User: The target is a BON domain-containing protein from Burkholderia.

Target sequence: MAGRDATLTAKVKTALTGTAGLSSGDIHVRTRHGNVTLTGSVPDDRQRAIAIDVVKQIDGVRGVHDQLTIASQ

Starting nanobody sequence: QVQLVESGGGLVQAGGSLRLSCAASGIIFRLYFMAWYRQDPGKQRALVARILLADITKYDDSVKGRFTISRDNAKNTVHLQMNSLKPEDTAVYYCNAREIGTGEEYWGQGTQVTVSS

A model of the two together, with the target as the first chain:
Amino acid sequence: MAGRDATLTAKVKTALTGTAGLSSGDIHVRTRHGNVTLTGSVPDDRQRAIAIDVVKQIDGVRGVHDQLTIASQ
Amino acid sequence: QVQLVESGGGLVQAGGSLRLSCAASGIIFRLYFMAWYRQDPGKQRALVARILLADITKYDDSVKGRFTISRDNAKNTVHLQMNSLKPEDTAVYYCNAREIGTGEEYWGQGTQVTVSS
Repeated sequence: MAGRDATLTAKVKTALTGTAGLSSGDIHVRTRHGNVTLTGSVPDDRQRAIAIDVVKQIDGVRGVHDQLTIASQ
Repeated sequence: QVQLVESGGGLVQAGGSLRLSCAASGIIFRLYFMAWYRQDPGKQRALVARILLADITKYDDSVKGRFTISRDNAKNTVHLQMNSLKPEDTAVYYCNAREIGTGEEYWGQGTQVTVSS
């Protein structure tokens, strides 16, 4: 359980960092039993939607709990 | 105009290999999930493989270990390497581009793969 969640967290972070059009530096990821919680912030609603969509597509993700806030400049 | 053009399909003996290619134009390629789907007669299209990043992929269980999806963002291409082909792999294969975030999709015309025993 813990090892699979740690591996999944790393895969999620890699995917978010590699996603074009997404400022991922203030996104924090936690995974429990394949359920991914996103906290922190993104600049706008479009990037929030991108982050959620990316995580949903990752193999092993059972669900996404979006707790992101918008922190525009 | 968005265009997805598949190539590489054909007739092959069981145990053989094919490499499908899809060339994309009219999109900002890096903003899309790319995928291969298959369609059997009378059925809905089914996901075979999807690629977000070179290392972030998803496969249907029936093709794991035999098929490999890859993308080349510089050339706007996506490929499906199909190894150890079985007669059950016979289908029309479609290239799919899905915009990240919105889910807007585009489809190629399809390419026939036929695997003979």

Model: All structures and binding effects discussed here are computed, not measured.

User: The first trial combines L31F, R98G and G101I, numbering each chain sequentially. The binder's Leu31, in CDR1, rests on target Ala20. In CDR3, Arg98 forms a salt bridge with target Asp53, and the Gly101 backbone hydrogen-bonds to the same aspartate. Is binding preserved?

Model: No, predicted binding is greatly reduced, and no reliable binding pose emerges. Disrupting both links to target Asp53 is a plausible cause, though the three substitutions cannot be separated.

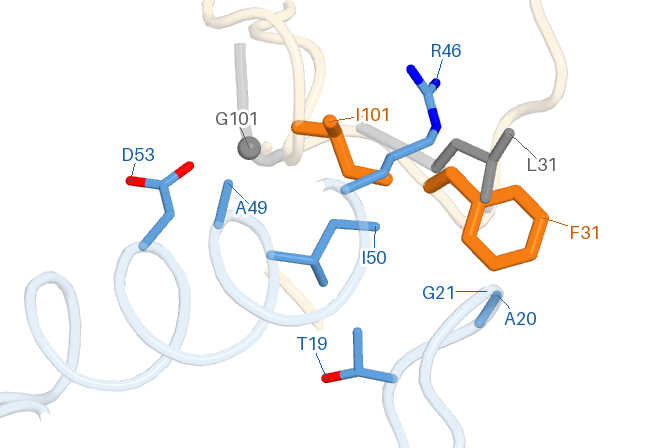
G101I and L31F are overlaid on the earlier pose near target Ala20 and Asp53, with old side chains gray, new ones orange and target residues blue. Throughout, dashed lines are the polar contacts of just the one model drawn; the text counts only contacts that most of the models share.

User: Binder Leu53, in CDR2, touches target Gly18, and Ile100, in CDR3, touches target Ile50. Evaluate the effect of L53V with I100R on affinity.

Model: Predicted affinity decreases. Val53 still meets target Gly18, Arg100 lies against target Thr19 and Ile50, and binder Lys64 gains a salt bridge to target Asp59. Shortening the leucine or placing a charge beside nonpolar Ile50 may outweigh those additions.

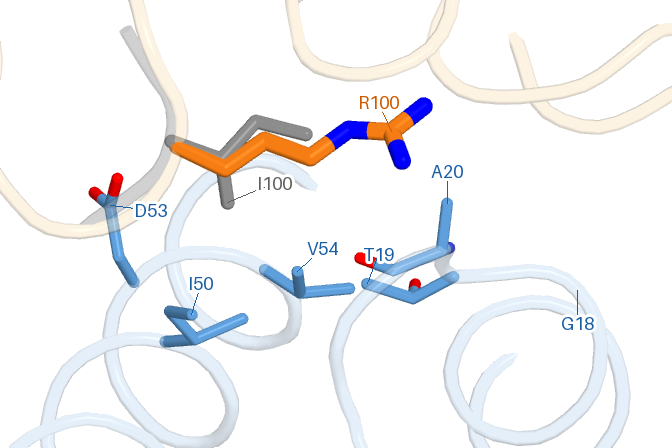
I100R is shown with target Thr19, Ile50 and Asp53.

User: In CDR2, Ile56 contacts target Lys11 and Ala15, while Thr57 grazes target Asp59. How does a variant with I56V and T57N stack up against the starting design?

Model: Ahead of it in predicted binding, so this becomes the working design. Val56 keeps only the Ala15 contact, and Asn57 still just grazes Asp59. These contacts do not explain the gain.

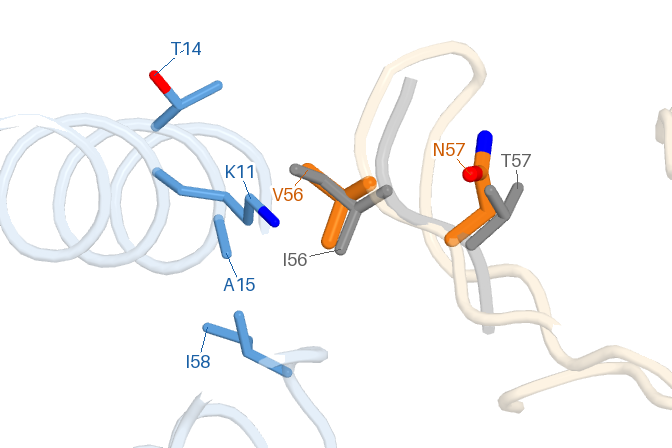
I56V and T57N are shown with target Lys11, Ala15 and Ile58.

User: Binder Phe33, in CDR1, lies against target Val54 and Gln57. Arg50, in CDR2, hydrogen-bonds to that glutamine, and Gly101 to target Asp53. Does combining F33V, R50N and G101W sacrifice binding strength?

Model: Yes, much of the predicted strength is sacrificed, and the binder cannot be placed with confidence. Tryptophan may be too bulky where the backbone approaches Asp53, but the other substitutions could contribute.

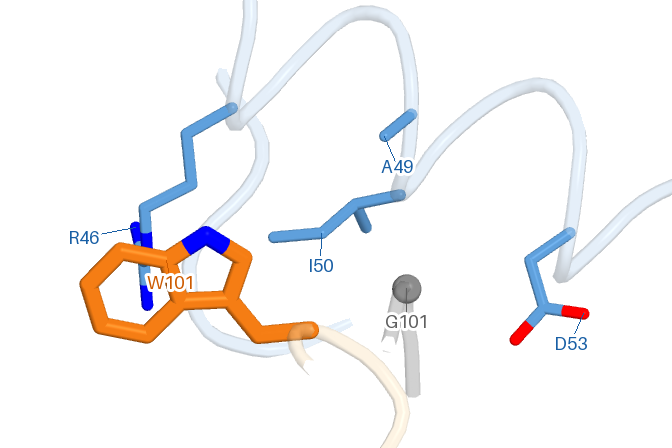
G101W is overlaid on the earlier pose near target Ala49, Ile50 and Asp53.

User: Binder Leu53 touches target Gly18, Val56 touches target Ala15, and Arg98 pairs with target Asp53. Is binding preserved with L53M, V56L and R98N?

Model: No, it is predicted to fall sharply. Met53 keeps the Gly18 contact and Leu56 reaches target Ala15 and Ile58, but Asn98 has no stable partner. The lost salt bridge is the likeliest cause, since asparagine is short and uncharged.

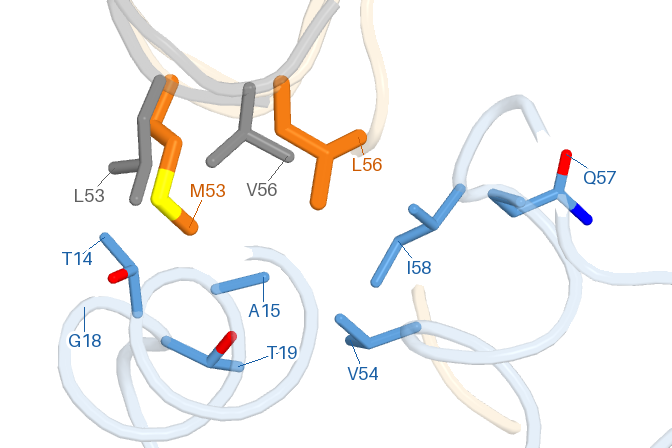
V56L and L53M are shown with target Ala15, Gly18 and Ile58.

User: Binder Asp55, in CDR2, skims target Thr14. Glu99, in CDR3, skims target Asp53, the partner of the binder's Gly101. Evaluate the effect of D55Y, E99N and G101V on affinity.

Model: Computed affinity decreases greatly, with no dependable pose. Valine's branched side chain may crowd the backbone bond to Asp53, although this trial does not isolate it.

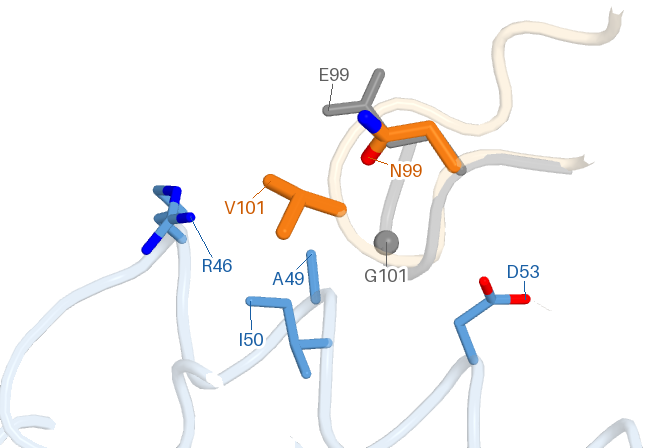
G101V and E99N are overlaid on the earlier pose near target Ile50 and Asp53.

User: Binder Arg30, in CDR1, rests on target Ala20, and Leu53 on target Gly18. How does R30S with L53V compare with the working design?

Model: It falls behind in predicted binding. Ser30 only brushes Ala20, while Val53 stays on Gly18 and binder Leu52 gains contact with target Gln57. Serine may be too short to cover Ala20, though L53V, shared with an earlier weakened variant, could also be responsible.

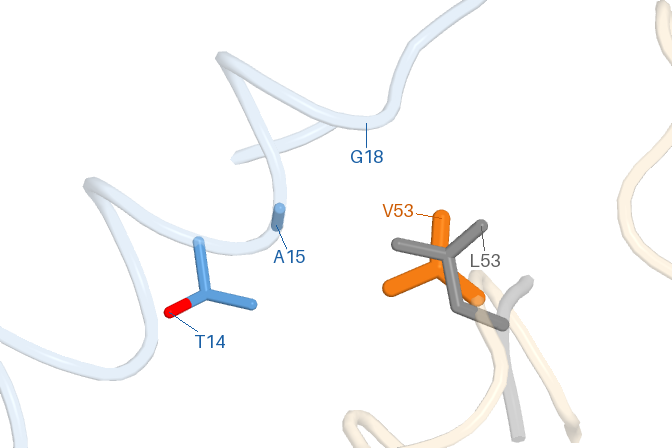
L53V is shown with target Thr14, Ala15 and Gly18.

User: R30G and G101K replace the arginine on target Ala20 and the glycine bonded to target Asp53. Do they sacrifice binding strength?

Model: Yes, the predicted loss is large, and no convincing complex emerges. Lysine might seem a good partner for aspartate, but the existing bond comes from the backbone, where a long side chain may obstruct the approach. Removing Arg30 may add to the cost.

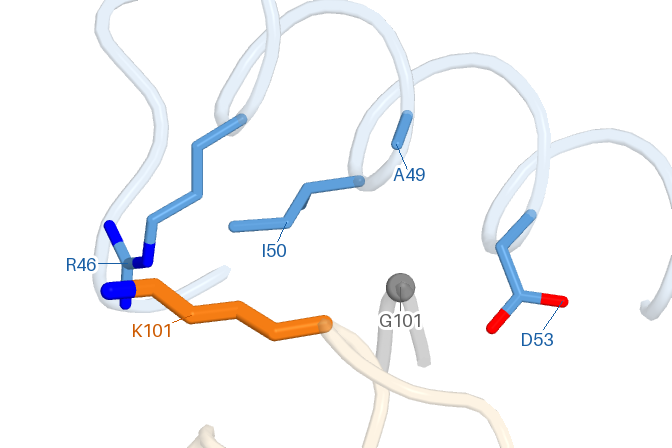
G101K is overlaid on the earlier pose near target Arg46 and Asp53.

User: R30K alone changes the binder residue resting on target Ala20. Is binding preserved?

Model: Yes, it is essentially preserved in the prediction, and the working design keeps Arg30. Lys30 also lies against Ala20, suggesting that either long, positively charged side chain can cover the alanine with its hydrocarbon stem.

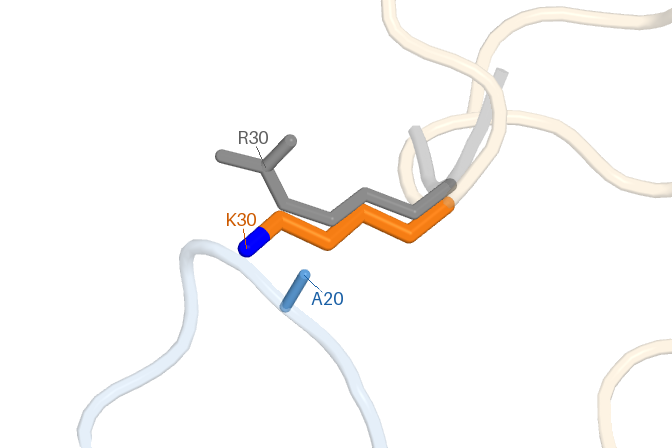
R30K is shown with target Ala20.

User: Evaluate the effect on affinity of G101M alone, at the glycine whose backbone bonds to target Asp53.

Model: Predicted affinity drops steeply, leaving no trustworthy pose. Replacing this glycine is therefore enough by itself to undo the modelled interface. With no side chain, glycine probably lets CDR3 sit close to the target helix, or permits a backbone shape that other residues resist.

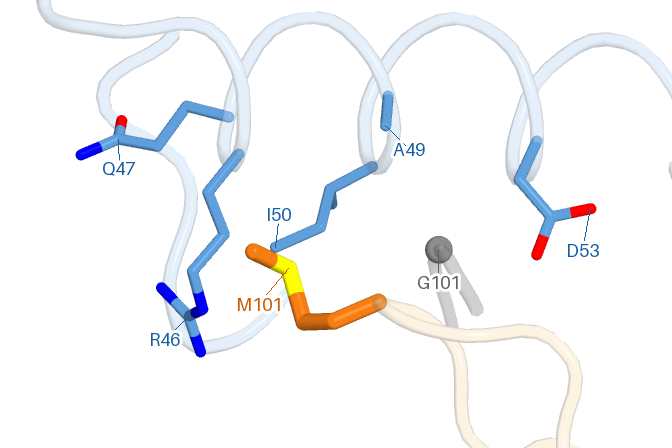
G101M is overlaid on the earlier pose near target Ala49, Ile50 and Asp53.

User: Binder Phe33 contacts target Val54 and Gln57, Leu53 meets target Gly18, and Gly101 bonds to target Asp53. Where does a variant with F33R, L53V and G101A stand against the working design?

Model: Far behind it in predicted binding, with its placement uncertain. Even alanine's methyl group may be too much at position 101, though the other two substitutions prevent a firm conclusion.

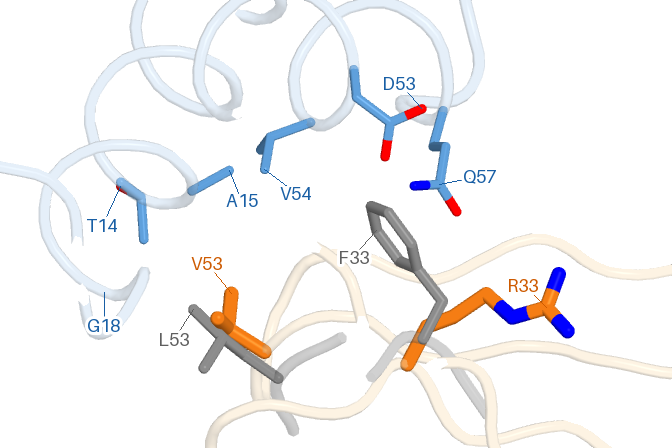
L53V and F33R are shown with target Gly18, Val54 and Gln57.

User: Binder Val56 sits against target Ala15. Does V56T sacrifice binding strength?

Model: Yes, predicted strength is sacrificed. Thr56 makes only glancing contact with target Ala15 and Ile58. Threonine resembles valine in shape but swaps a methyl for a hydroxyl, which probably suits these nonpolar neighbours less well.

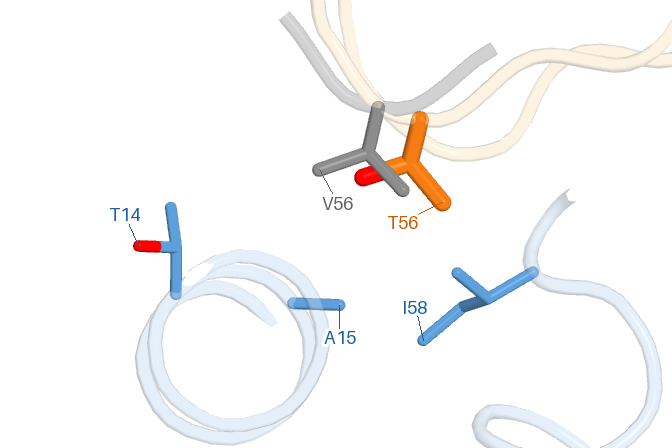
V56T is shown with target Thr14, Ala15 and Ile58.

User: Binder Arg30 covers target Ala20, while Leu52, in CDR2, lightly touches target Ala15, Thr19 and Val54. Is binding preserved with R30A and L52Q?

Model: No, modelled binding is much reduced. Ala30 hardly reaches Ala20, and Gln52 grazes the leucine's three neighbours plus target Ile58. A polar amide in this largely nonpolar patch may be costly, as may uncovering Ala20.

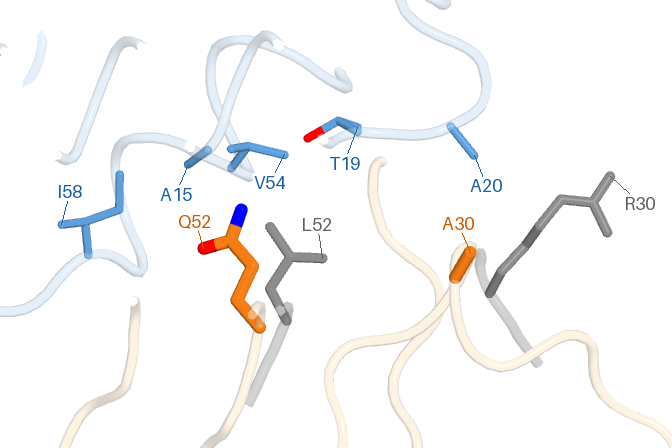
L52Q and R30A are shown with target Ala15, Ala20 and Val54.

User: Binder Leu53 touches target Gly18, and Ile100 touches target Thr19 and Ile50. Evaluate the effect of L53Q with I100V on affinity.

Model: There is no discernible effect on predicted affinity, so neither is carried forward. Gln53 hydrogen-bonds to target Thr19 and the Ala15 backbone, while Val100 retains only Ile50. Binder Lys58 gains contact with target Gln57 and a hydrogen bond to the target's Lys56 backbone, but binder Phe33 loses target Val54. The gains and losses may cancel.

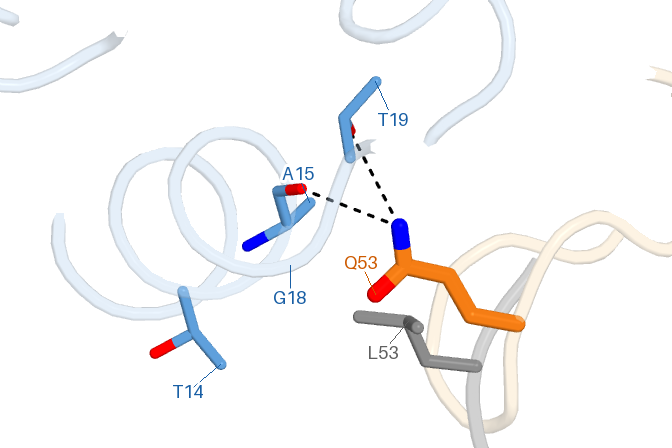
L53Q is shown with target Ala15, Gly18 and Thr19.

User: Binder Glu99 only skims target Asp53. How does the E99L variant stack up against the working design?

Model: Ahead of it in predicted binding, and E99L joins the working design. Leu99 has no lasting target contact, so new packing does not explain the gain. Removing a negative charge near Asp53 may relieve repulsion, or leucine may favor a useful loop shape.

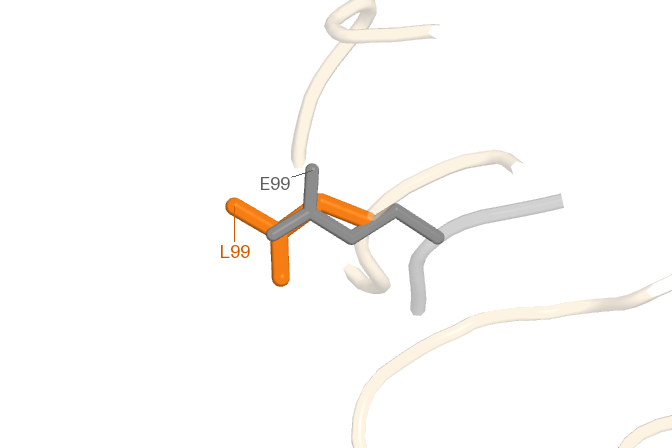
E99L is shown with no target residue close enough to draw.

User: Binder Arg98 forms the salt bridge with target Asp53. Does R98Y sacrifice binding strength?

Model: Yes, a great deal of it, by prediction. Tyr98 lies against Asp53 and hydrogen-bonds to it, but a neutral partner apparently cannot replace the charged one.

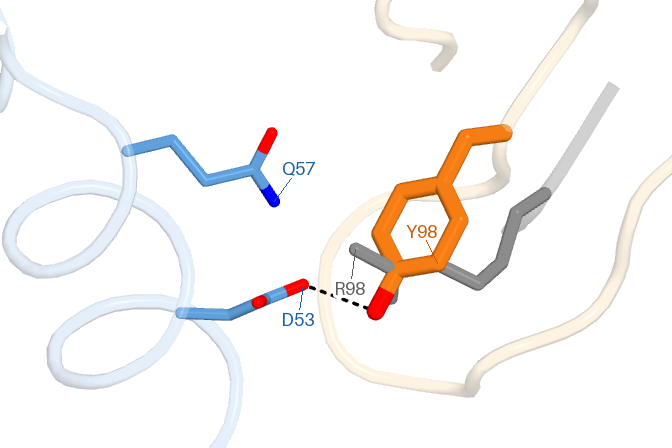
R98Y is shown with target Asp53 and Gln57.

User: Binder Phe33 now contacts target Asp53, Val54 and Gln57. Arg50 touches and hydrogen-bonds to target Gln57, and Leu53 meets target Ala15 and Gly18. Is binding preserved with F33L, R50T and L53M?

Model: Preserved and improved in the prediction, so all three enter the working design. Leu33 keeps Gln57, Met53 keeps Ala15, and Thr50 has no stable target contact. Binder Lys58 gains target Asp59 and Ile100 gains target Asp53, while Val56 leaves target Ala15. Smaller residues at binder positions 33 and 50 may let the surfaces settle differently, but no single substitution can take the credit.

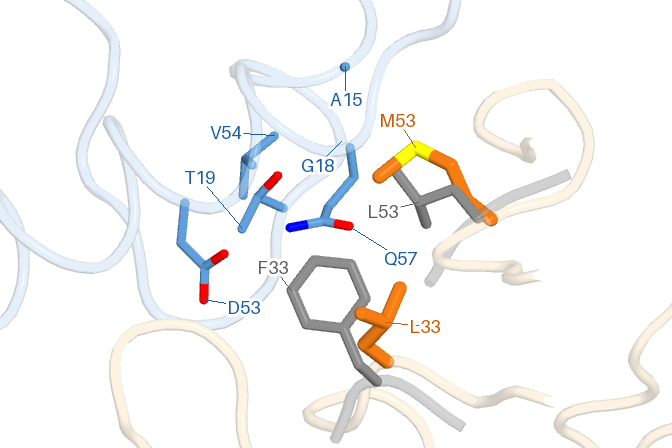
L53M and F33L are shown with target Ala15, Val54 and Gln57.

User: Evaluate the effect on affinity of R98K, at the arginine paired with target Asp53.

Model: Predicted affinity decreases greatly. Lys98 keeps the positive charge yet makes no persistent target contact. The salt bridge probably depends on arginine's longer reach and its flat guanidinium group, which can donate several hydrogen bonds.

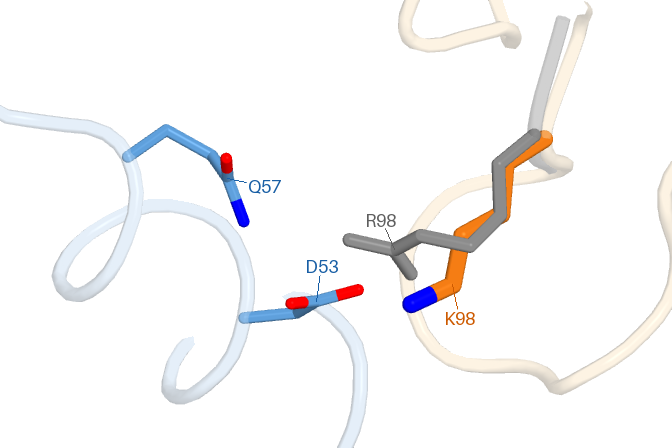
R98K is shown with target Asp53 and Gln57.

User: Binder Leu31 rests on target Ala20. How does L31E compare with the working design?

Model: Roughly level in predicted binding, and Leu31 stays. Glu31 has no consistent target contact, which suggests that the leucine's contact with Ala20 contributes little.

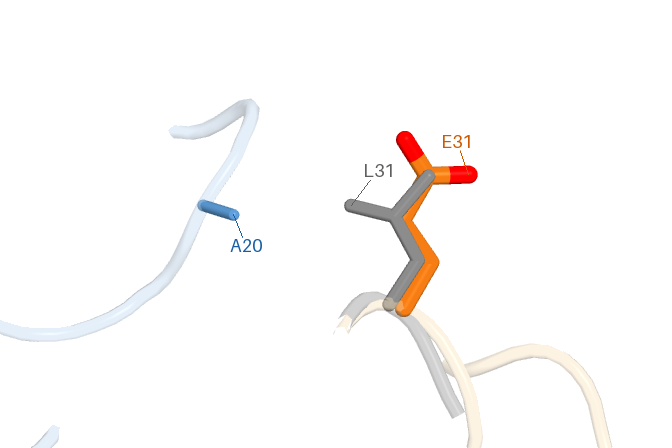
L31E is shown with target Ala20.

User: Which design is best overall, and what does this target want from a binder?

Model: The best carries F33L, R50T, L53M, I56V, T57N and E99L. Its predicted binding is far better than the starting design's, and its interface is modelled with confidence.

Final sequence: QVQLVESGGGLVQAGGSLRLSCAASGIIFRLYLMAWYRQDPGKQRALVATILMADVNKYDDSVKGRFTISRDNAKNTVHLQMNSLKPEDTAVYYCNARLIGTGEEYWGQGTQVTVSS

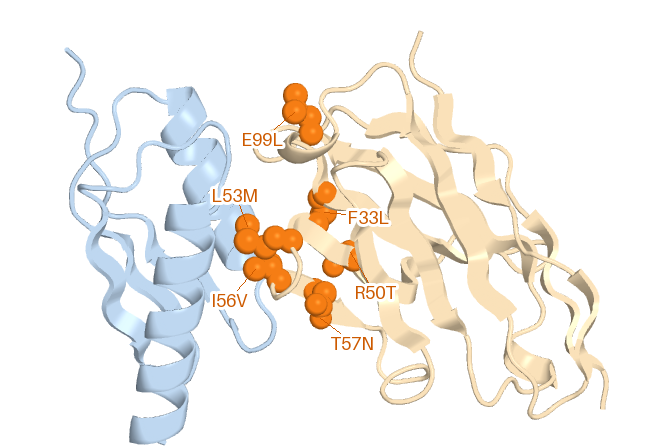
The final complex is shown with the target pale blue, the binder pale orange and side chains that differ from the start as orange spheres.

Above all, the predictions favor two links to target Asp53: a salt bridge from binder Arg98 and a backbone hydrogen bond from Gly101. Every variant replacing either fares far worse, even with lysine at 98. Between them, they prefer leucine to glutamate at 99, while Ile100 also rests against Asp53.

In CDR2, they favor mostly nonpolar contacts: Leu52 on target Val54, Met53 on target Ala15, and Val56 on target Gln57 and Ile58. Binder Lys58 adds a hydrogen bond to the target's Lys56 backbone and touches target Gln57 and Asp59. The binder's Leu33, Thr50 and Met53 are supported only as a group. Over target Ala20, a long arginine or lysine suits binder position 30, whereas 31 appears more forgiving.

The predictions argue against any side chain at binder position 101, replacing Arg98, or threonine at 56. Less certainly, because they come with other substitutions, small residues at 30, glutamine at 52, valine at 53 and arginine at 100 are also disfavored.